The target is a NUDIX domain-containing protein from Actinomycetota.

Target sequence: MTDRFVLVPASYVYLLREGDAGTEVLLQLRQGTPYMDGHWAAAAAGHVERGETAYDAARREALEELGVTDVSLDLEFTMQRTQHGEPIDERVDWFFTARSWTGTPRVVEPDKAAAIEWFPLSALPEPMVPHEACALAHLSSGAVYLTFGF

Starting nanobody sequence: EVQLVESGGRLVRTGGSLRLSCAASGFTFSKSWMGWFRQAPGKEREVVAAIIGPGDKTWHADFVKGRFTISRDNAKNTVYLQMNSLKPEDTAVYYCAAFVRNERRPHGWDDYWGQGTQVTVSS

The two are predicted to dock like this:
């Protein structure tokens, strides 16, 4: 119909806890995927589907990827990003944090993630998915809108 | 008024089968997330299976994959849990849950729970 510019929406969930060395985040090591294979990323994330809000997608991905429910989602910021000019690379990302949930996080989709681990925010693992490293660096900044790749 | 009424829990032998039902009323059933949870004595309540979103996309916990199947009948406002190859470890109270959109809340959801139905699997 119209040829309007569109953004592909996704939600990201960072589970947080307080450890002896400060705030820790749960990350997953990606495997078996064409995107960012071998990189650390949010333990749950995915596209927003038709009929969902970004909040709904965050709840769904936490269940599907980690097997947890009742996640206490707080929206931290959005990020608009671009890369190689392909339609799938034009993104709007909603970044949520959660400090409480029901159940024990675990790798539900082992074909897509090799492991999950807790890391201090002050000592993130390498390699990180680059736009997520940027997002995690801004968690306490007060920013509500981020850009990446422009 | 939201109501969820579970039925079908009983004593069965290891290797047996059982079908749980949850009759729902008081909300838009076909647009709500529905789930089955269980709680064994001394353990945390855990999600067993769910129907997610407006479609019939289903999710099952690893510990029940291949054995349990969640489904729903929108005409009857009923969600089911078909339980096959039952093990003593499946002994628990099983709860039906509904996650219902509420536009008056900032995040838009209310959670509702049934009273539970006991499943006991003997060796």
């Amino acid at each position: 119909m119209t040829d309007r510019f569109v953004l592909v929406p996704a939600s990201y969930v960072y589970l947080l806890r307080e450890g002896d060395a400060g705030t820790e985040v749960l990350l997953q090591l990606r495997q078996g995927t064409p995107y960012m294979d071998g990189h650390w990323a949010a333990a749950a994330a995915g596209h927003v589907e038709r009929g969902e809000t970004a909040y709904d997608a965050a709840r769904r991905e936490a269940l599907e990827e980690l097997g947890v429910t009742d996640v206490s989602l707080d929206l931290e910021f959005t990020m608009q990003r671009t890369q190689h000019g392909e339609p799938i690379d034009e993104r709007v990302d909603w970044f949520f944090t959660a400090r409480s949930w029901t159940g024990t996080p675990r790798v539900v989709e082992p074909d897509k993630a090799a492991a999950i681990e807790w890391f201090p925010l002050s000592a993130l693992p390498e390699p990180m998915v680059p736009h997520e490293a940027c997002a995690l660096a801004h968690l306490s900044s007060g920013a509500v809108y981020l850009t990446f790749g422009f | 008024e939201v109501q969820l009424v579970e039925s079908g829990g009983r004593l069965v032998r290891t290797g047996g089968s059982l079908r749980l039902s949850c009759a729902a009323s008081g909300f838009t059933f076909s647009k709500s997330w529905m789930g089955w949870f269980r709680q064994a004595p001394g353990k945390e309540r855990e999600v067993v299976a769910a129907i997610i979103g407006p479609g019939d996309k289903t999710w099952h916990a690893d510990f029940v994959k291949g054995r349990f199947t969640i489904s729903r009948d929108n005409a009857k406002n009923t969600v089911y849990l078909q339980m096959n190859s039952l093990k003593p470890e499946d002994t628990a109270v099983y709860y039906c849950a509904a996650f219902v959109r509420n536009e008056r809340r900032p995040h838009g959801w209310d959670d509702y729970w049934g009273q539970g139905t006991q499943v006991t699997v003997s060796s």

Every complex described here is a computed model, and every outcome is a prediction rather than a measurement.

The first variant changes the binder's tryptophan 59 to phenylalanine, arginine 101 to asparagine and histidine 107 to phenylalanine. Trp59, in the CDR2 loop, lies against target Leu63, Glu64 and Gly67 and hydrogen-bonds to the Leu63 backbone. In CDR3, Arg101 forms a salt bridge with target Asp56, and His107 rests on target Tyr55. The variant ranks far lower than the start, which remains the working design. No reliable bound arrangement emerges, and the mutations cannot be judged separately.

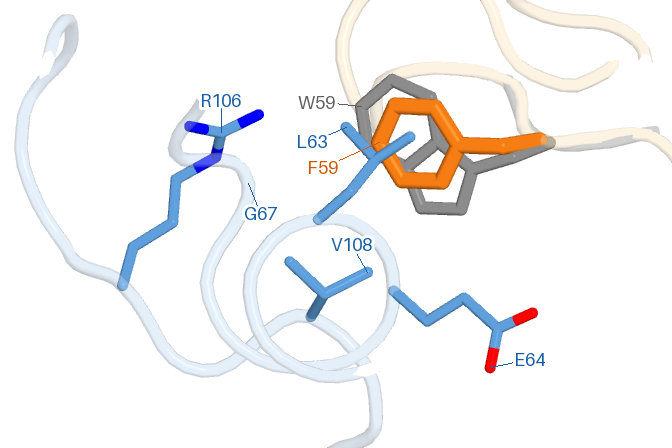
Tryptophan 59 (gray) to phenylalanine (orange), overlaid on the earlier pose, with target Leu63, Glu64 and Gly67 in blue. Throughout, dashed lines are the polar contacts of just the one model drawn; the text follows the consensus of the predictions, so the two can differ.

Tryptophan 109 to arginine replaces a CDR3 ring that covers target Tyr55, Asp56 and Arg59 and hydrogen-bonds to Asp56. Predicted binding is much weaker. The binder's placement becomes uncertain, plausibly because a positive charge now faces target Arg59.

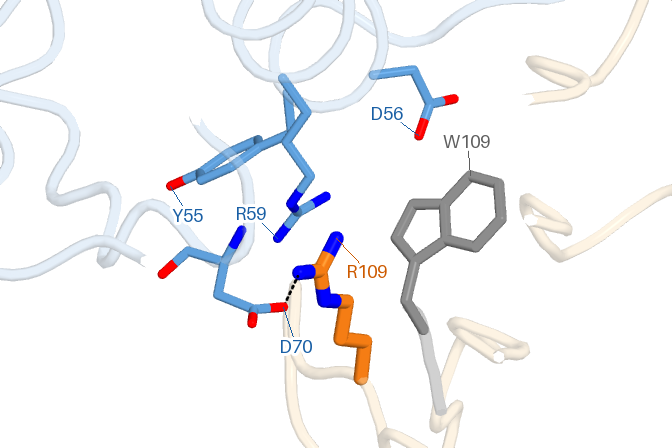
Tryptophan 109 to arginine, with target Tyr55, Asp56, Arg59 and Asp70.

Next, isoleucine 52 to asparagine is paired with arginine 101 to leucine. Ile52, in CDR2, nestles against Arg60 and Leu63 on a target helix, while Arg101 pairs with target Asp56. This is a far poorer predicted binder. There are no dependable contacts to inspect, but losing either nonpolar packing or a salt bridge could be responsible.

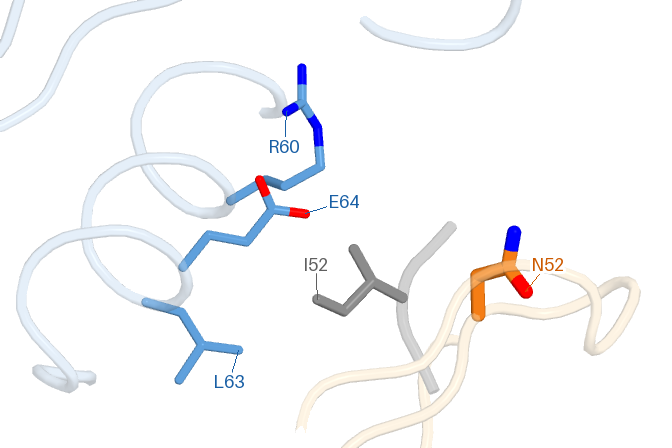
Isoleucine 52 to asparagine, overlaid on the earlier pose beside target Arg60, Leu63 and Glu64.

Isoleucine 52 to asparagine then appears with aspartate 111 to glutamate. The binder's Asp111, in CDR3, forms a salt bridge with target Arg59 but also sits near the negatively charged target Asp70. The variant is greatly inferior by the score, and its position on the target is unresolved. Glutamate keeps the charge and adds reach, though its effect cannot be separated from the change at 52.

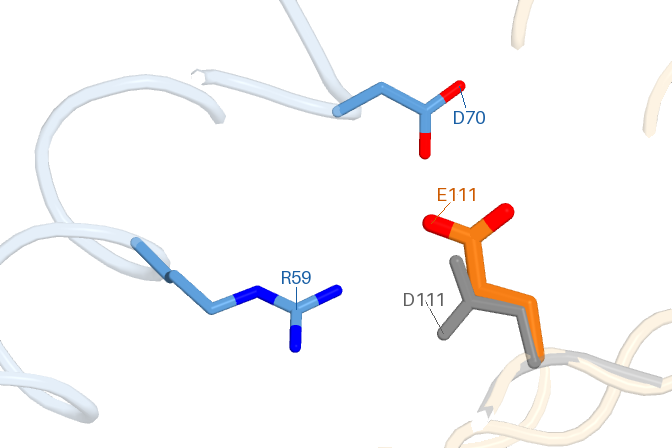
Aspartate 111 to glutamate, overlaid on the earlier pose near target Arg59 and Asp70.

Isoleucine 52 to threonine, made alone, alters the same contact with target Arg60 and Leu63. The modelled interaction gets much weaker, leaving no trustworthy complex. Threonine is branched like isoleucine but smaller and more polar, which suggests that this position needs a substantial nonpolar surface.

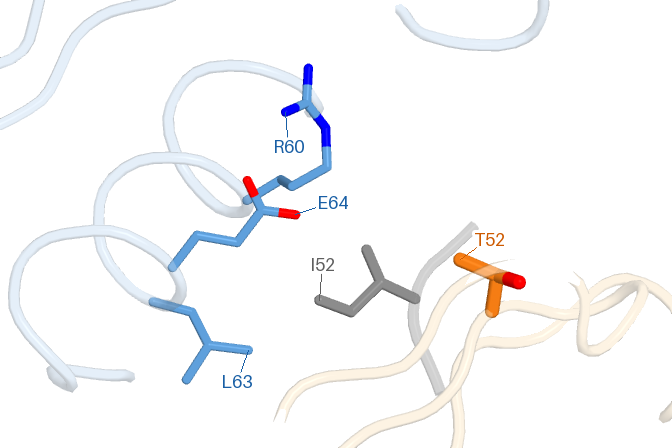
Isoleucine 52 to threonine, set on the earlier pose with target Arg60, Leu63 and Glu64.

Another variant combines isoleucine 52 to lysine, phenylalanine 99 to tyrosine and histidine 107 to phenylalanine. Ile52 meets target Arg60 and Leu63, Phe99 in CDR3 only grazes target Arg59, and His107 touches target Tyr55. It ranks far lower, with no settled placement. Lysine may be repelled by target Arg60, although the other mutations could contribute.

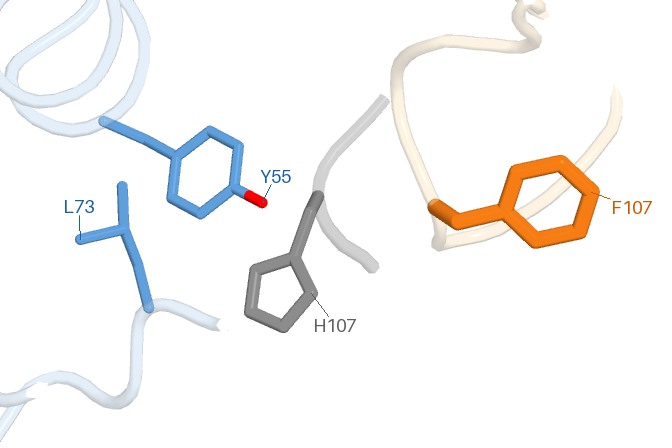
Histidine 107 to phenylalanine, overlaid on the earlier pose with target Tyr55 and Leu73.

In CDR1, tryptophan 33 to serine changes a residue lying against target Arg59 and Arg60. Predicted binding is far weaker, and the model cannot place the binder reliably. A broad aromatic ring packs well against arginine side chains, and serine is probably too small to substitute.

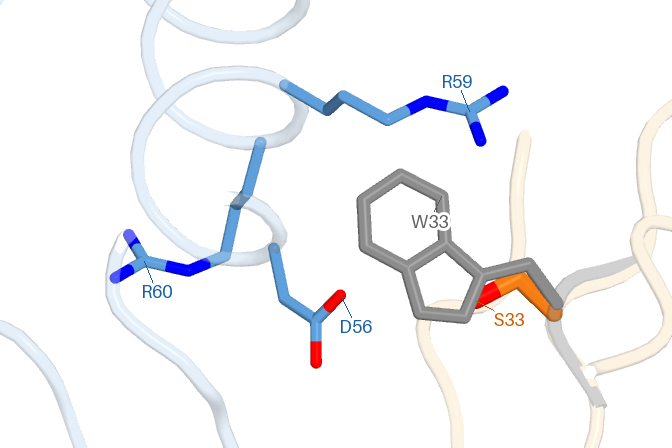
Tryptophan 33 to serine, set on the earlier pose beside target Asp56, Arg59 and Arg60.

Tryptophan 33 to aspartate and histidine 107 to leucine replace the rings touching those target arginines and target Tyr55, respectively. The result is a much poorer predicted binder whose contacts are uncertain. Aspartate might attract the arginines, but any such gain seems insufficient to offset the loss of both rings.

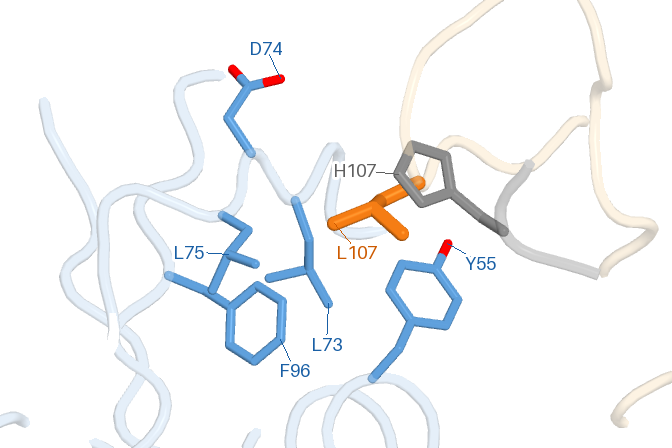
Histidine 107 to leucine, with target Tyr55, Leu73, Leu75 and Phe96.

Glycine 53 to proline, arginine 101 to proline and tryptophan 109 to arginine come together. Gly53, in CDR2, has no consistent partner, whereas Arg101 pairs with target Asp56 and Trp109 covers target Tyr55, Asp56 and Arg59. By the score, the variant is far inferior, and it yields no credible arrangement. Arginine at 109 is damaging by itself, and the prolines may also distort their loops.

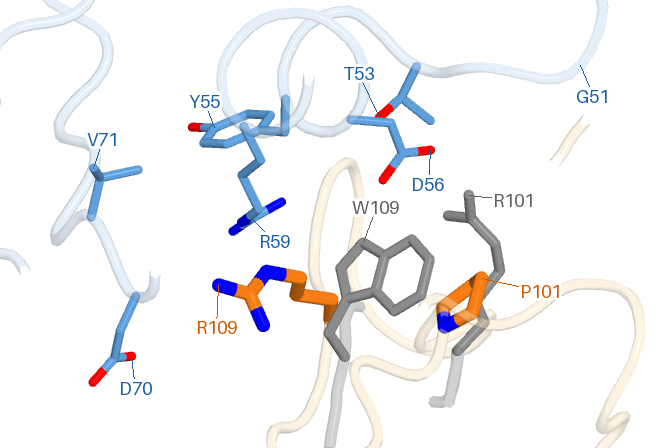
Tryptophan 109 to arginine and arginine 101 to proline, with target Tyr55, Asp56 and Arg59.

Phenylalanine 99 to tryptophan enlarges the CDR3 ring that brushes target Arg59. This variant ranks higher and becomes the working design. Trp99 packs against Thr69 and hydrogen-bonds to Asp70, both in a target loop, and binder Ile52 gains contact with target Glu64. The larger ring and its NH donor apparently outweigh two losses: binder Trp109's packing against target Asp56, and binder Asp111's salt bridge to target Arg59.

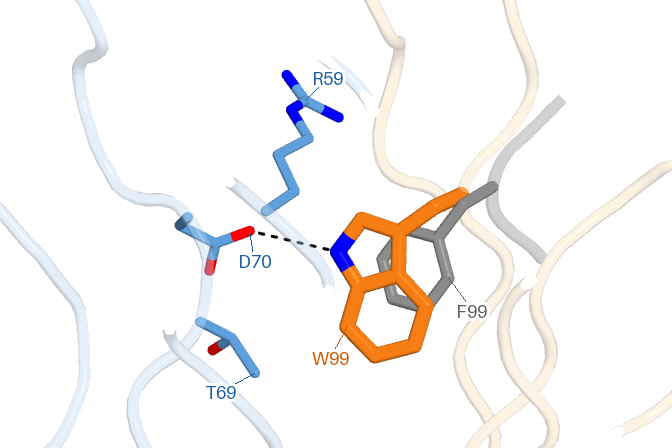
Phenylalanine 99 to tryptophan, with target Arg59, Thr69 and Asp70.

Within CDR2, isoleucine 52 to tyrosine accompanies lysine 57 to arginine. Ile52 now touches target Arg60, Leu63 and Glu64, while Lys57 forms a salt bridge with that glutamate, close to the positive Arg60. Predicted binding is stronger, and both mutations join Trp99 in the working design. Tyr52 lies against target Arg60 and hydrogen-bonds to Glu64, while Arg57 stays near Arg60 without the salt bridge.

The binder also shifts. Its framework residues Phe37 and Glu44 reach target Leu63 and Thr104, respectively, and its Asp62 approaches the target's own Asp111, a like charge. Binder Trp33, Val47 and Trp59 each give up some earlier packing. Tyrosine's combination of ring and hydroxyl may explain the gain, but neither mutation is tested alone.

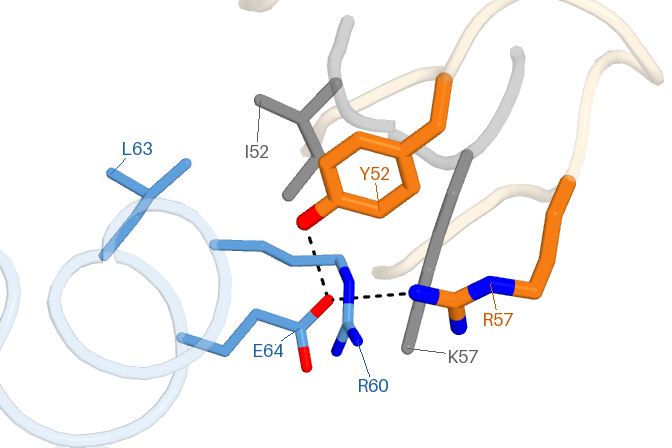
Isoleucine 52 to tyrosine and lysine 57 to arginine, with target Arg60, Leu63 and Glu64.

Tryptophan 59 to leucine alters a residue that, after the shift, rests on target Glu64 and Val108 and hydrogen-bonds to Glu109. The modelled interaction gets far weaker. Leu59 touches only target Leu63, which binder Phe37 and Trp99 no longer reach, and a new salt bridge from binder Arg57 to target Glu49 does not compensate. Leucine cannot make the side-chain hydrogen bond and probably lacks the span to link the target's helix and loop.

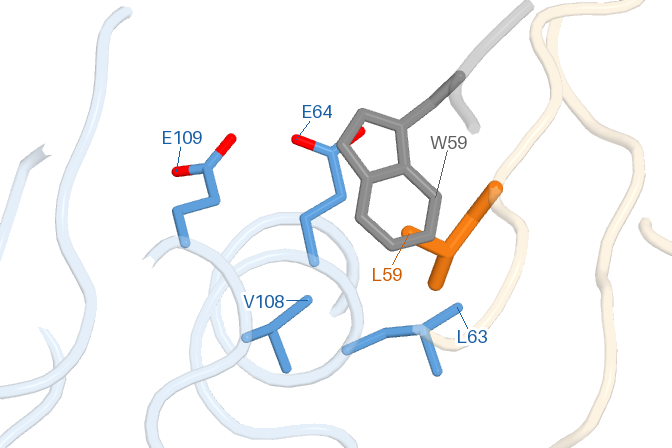
Tryptophan 59 to leucine, with target Leu63, Glu64, Val108 and Glu109.

Tyrosine 52 to asparagine exchanges the side chain that meets target Arg60 and hydrogen-bonds to Glu64. The variant ranks much lower, with no dependable bound structure. Since asparagine can also donate hydrogen bonds, the likely deficit is packing surface, as with threonine earlier.

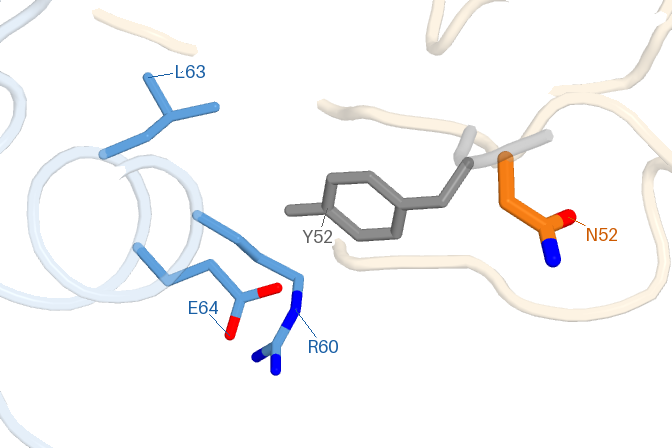
Tyrosine 52 to asparagine, overlaid on the earlier pose with target Arg60, Leu63 and Glu64.

The next variant carries tryptophan 33 to alanine, arginine 101 to serine and aspartate 111 to isoleucine. In the working design, Trp33 contacts target Asp56 and Arg60, Arg101 pairs with target Asp56, and Asp111 again pairs with target Arg59. Predicted binding is much weaker, and the binder's placement is unclear. Losing Trp33 might suffice, given the serine result there, but the salt-bridging side chains disappear too.

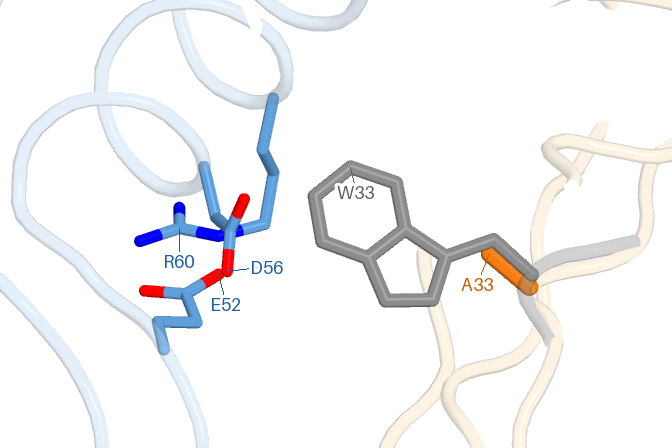
Tryptophan 33 to alanine, set on the earlier pose near target Glu52, Asp56 and Arg60.

Tyrosine 52 to isoleucine is combined with tryptophan 109 to glutamine and aspartate 111 to threonine. Beforehand, Tyr52 engages target Arg60 and Glu64, Trp109 engages target Asp56 and Arg59, and Asp111 pairs with target Arg59 near Asp70. The variant ranks about level, so the working design stays. The binder shifts, with Ile52 against target Arg60, Leu63 and Glu64, Gln109 against target Arg59, and Thr111 hydrogen-bonded to target Asp70. Binder Glu44 loses its bond to target Thor104, while Trp33 regains target Arg59. Gains and losses may cancel, but in this setting position 109 tolerates a neutral replacement.

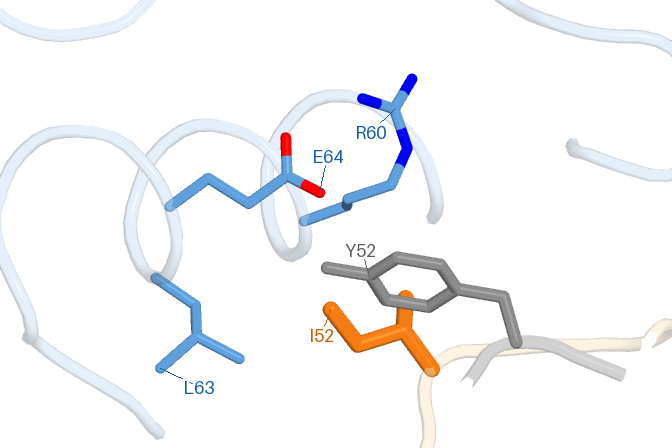
Tyrosine 52 to isoleucine, with target Arg60, Leu63 and Glu64.

Glycine 55 to histidine comes with tryptophan 99 to phenylalanine and aspartate 111 to threonine. Gly55, in CDR2, makes no lasting contact, Trp99 now rests on target Leu63, and Asp111 sits by target Arg59 and Asp70. This is a better predicted binder, and all three mutations are kept. His55 just skims target Arg50 and Gly51, Phe99 lies against target Thr69, and Thr111 hydrogen-bonds to target Asp70. The backbone of binder His107 gains a hydrogen bond to target Arg59, while Trp109 loses its packing against target Asp56. Trading repulsion from Asp70 for a hydrogen bond plausibly helps, but Thr111 also appears in the level variant, and no single mutation can be credited.

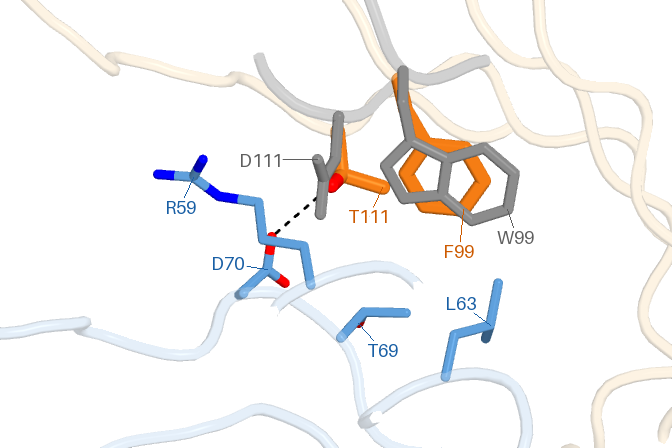
Aspartate 111 to threonine and tryptophan 99 to phenylalanine, with target Arg59, Leu63, Thr69 and Asp70.

That variant is the best overall, ranking far higher than the start, with a confidently predicted interface. It carries Tyr52, His55, Arg57 and Thr111, and position 99 is back to its original phenylalanine.

Final sequence: EVQLVESGGRLVRTGGSLRLSCAASGFTFSKSWMGWFRQAPGKEREVVAAIYGPHDRTWHADFVKGRFTISRDNAKNTVYLQMNSLKPEDTAVYYCAAFVRNERRPHGWDTYWGQGTQVTVSS

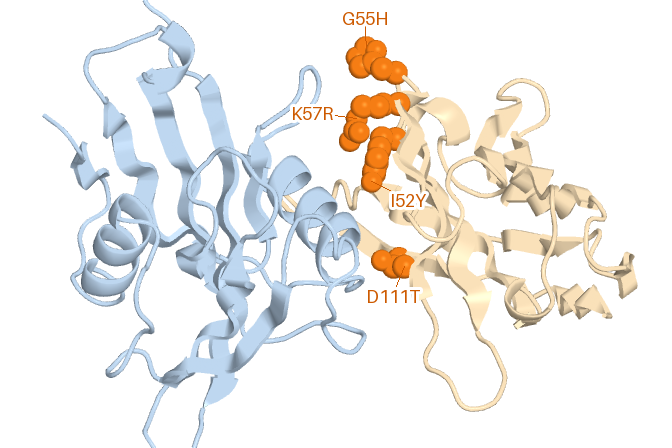
The final complex, with the target pale blue, the binder pale orange and side chains that differ from the start as orange spheres.

The predictions favor a binder that lays large side chains along the target's helical stretch from Tyr55 to Glu64. The clearest evidence supports tryptophan at binder positions 33 and 59, and tyrosine or isoleucine at 52. Position 109 meets target Arg59 with an uncharged side chain, either tryptophan or, in one combination, glutamine. An aromatic ring at 99 reaches target Thr69: tryptophan ranks higher in the direct comparison, though phenylalanine serves in the best design.

Around this core, the favored model pairs binder Arg57 with target Glu64, Arg101 with target Asp56, His107 with target Tyr55 and Thr111 with target Asp70. Framework Phe37 and Val47 cover target Leu63, and Glu44 hydrogen-bonds to target Thor104. None of these surrounding positions is tested alone. The predictions argue against small residues at 33, small polar ones at 52, leucine at 59, and arginine at 109, where the target already presents a positive charge.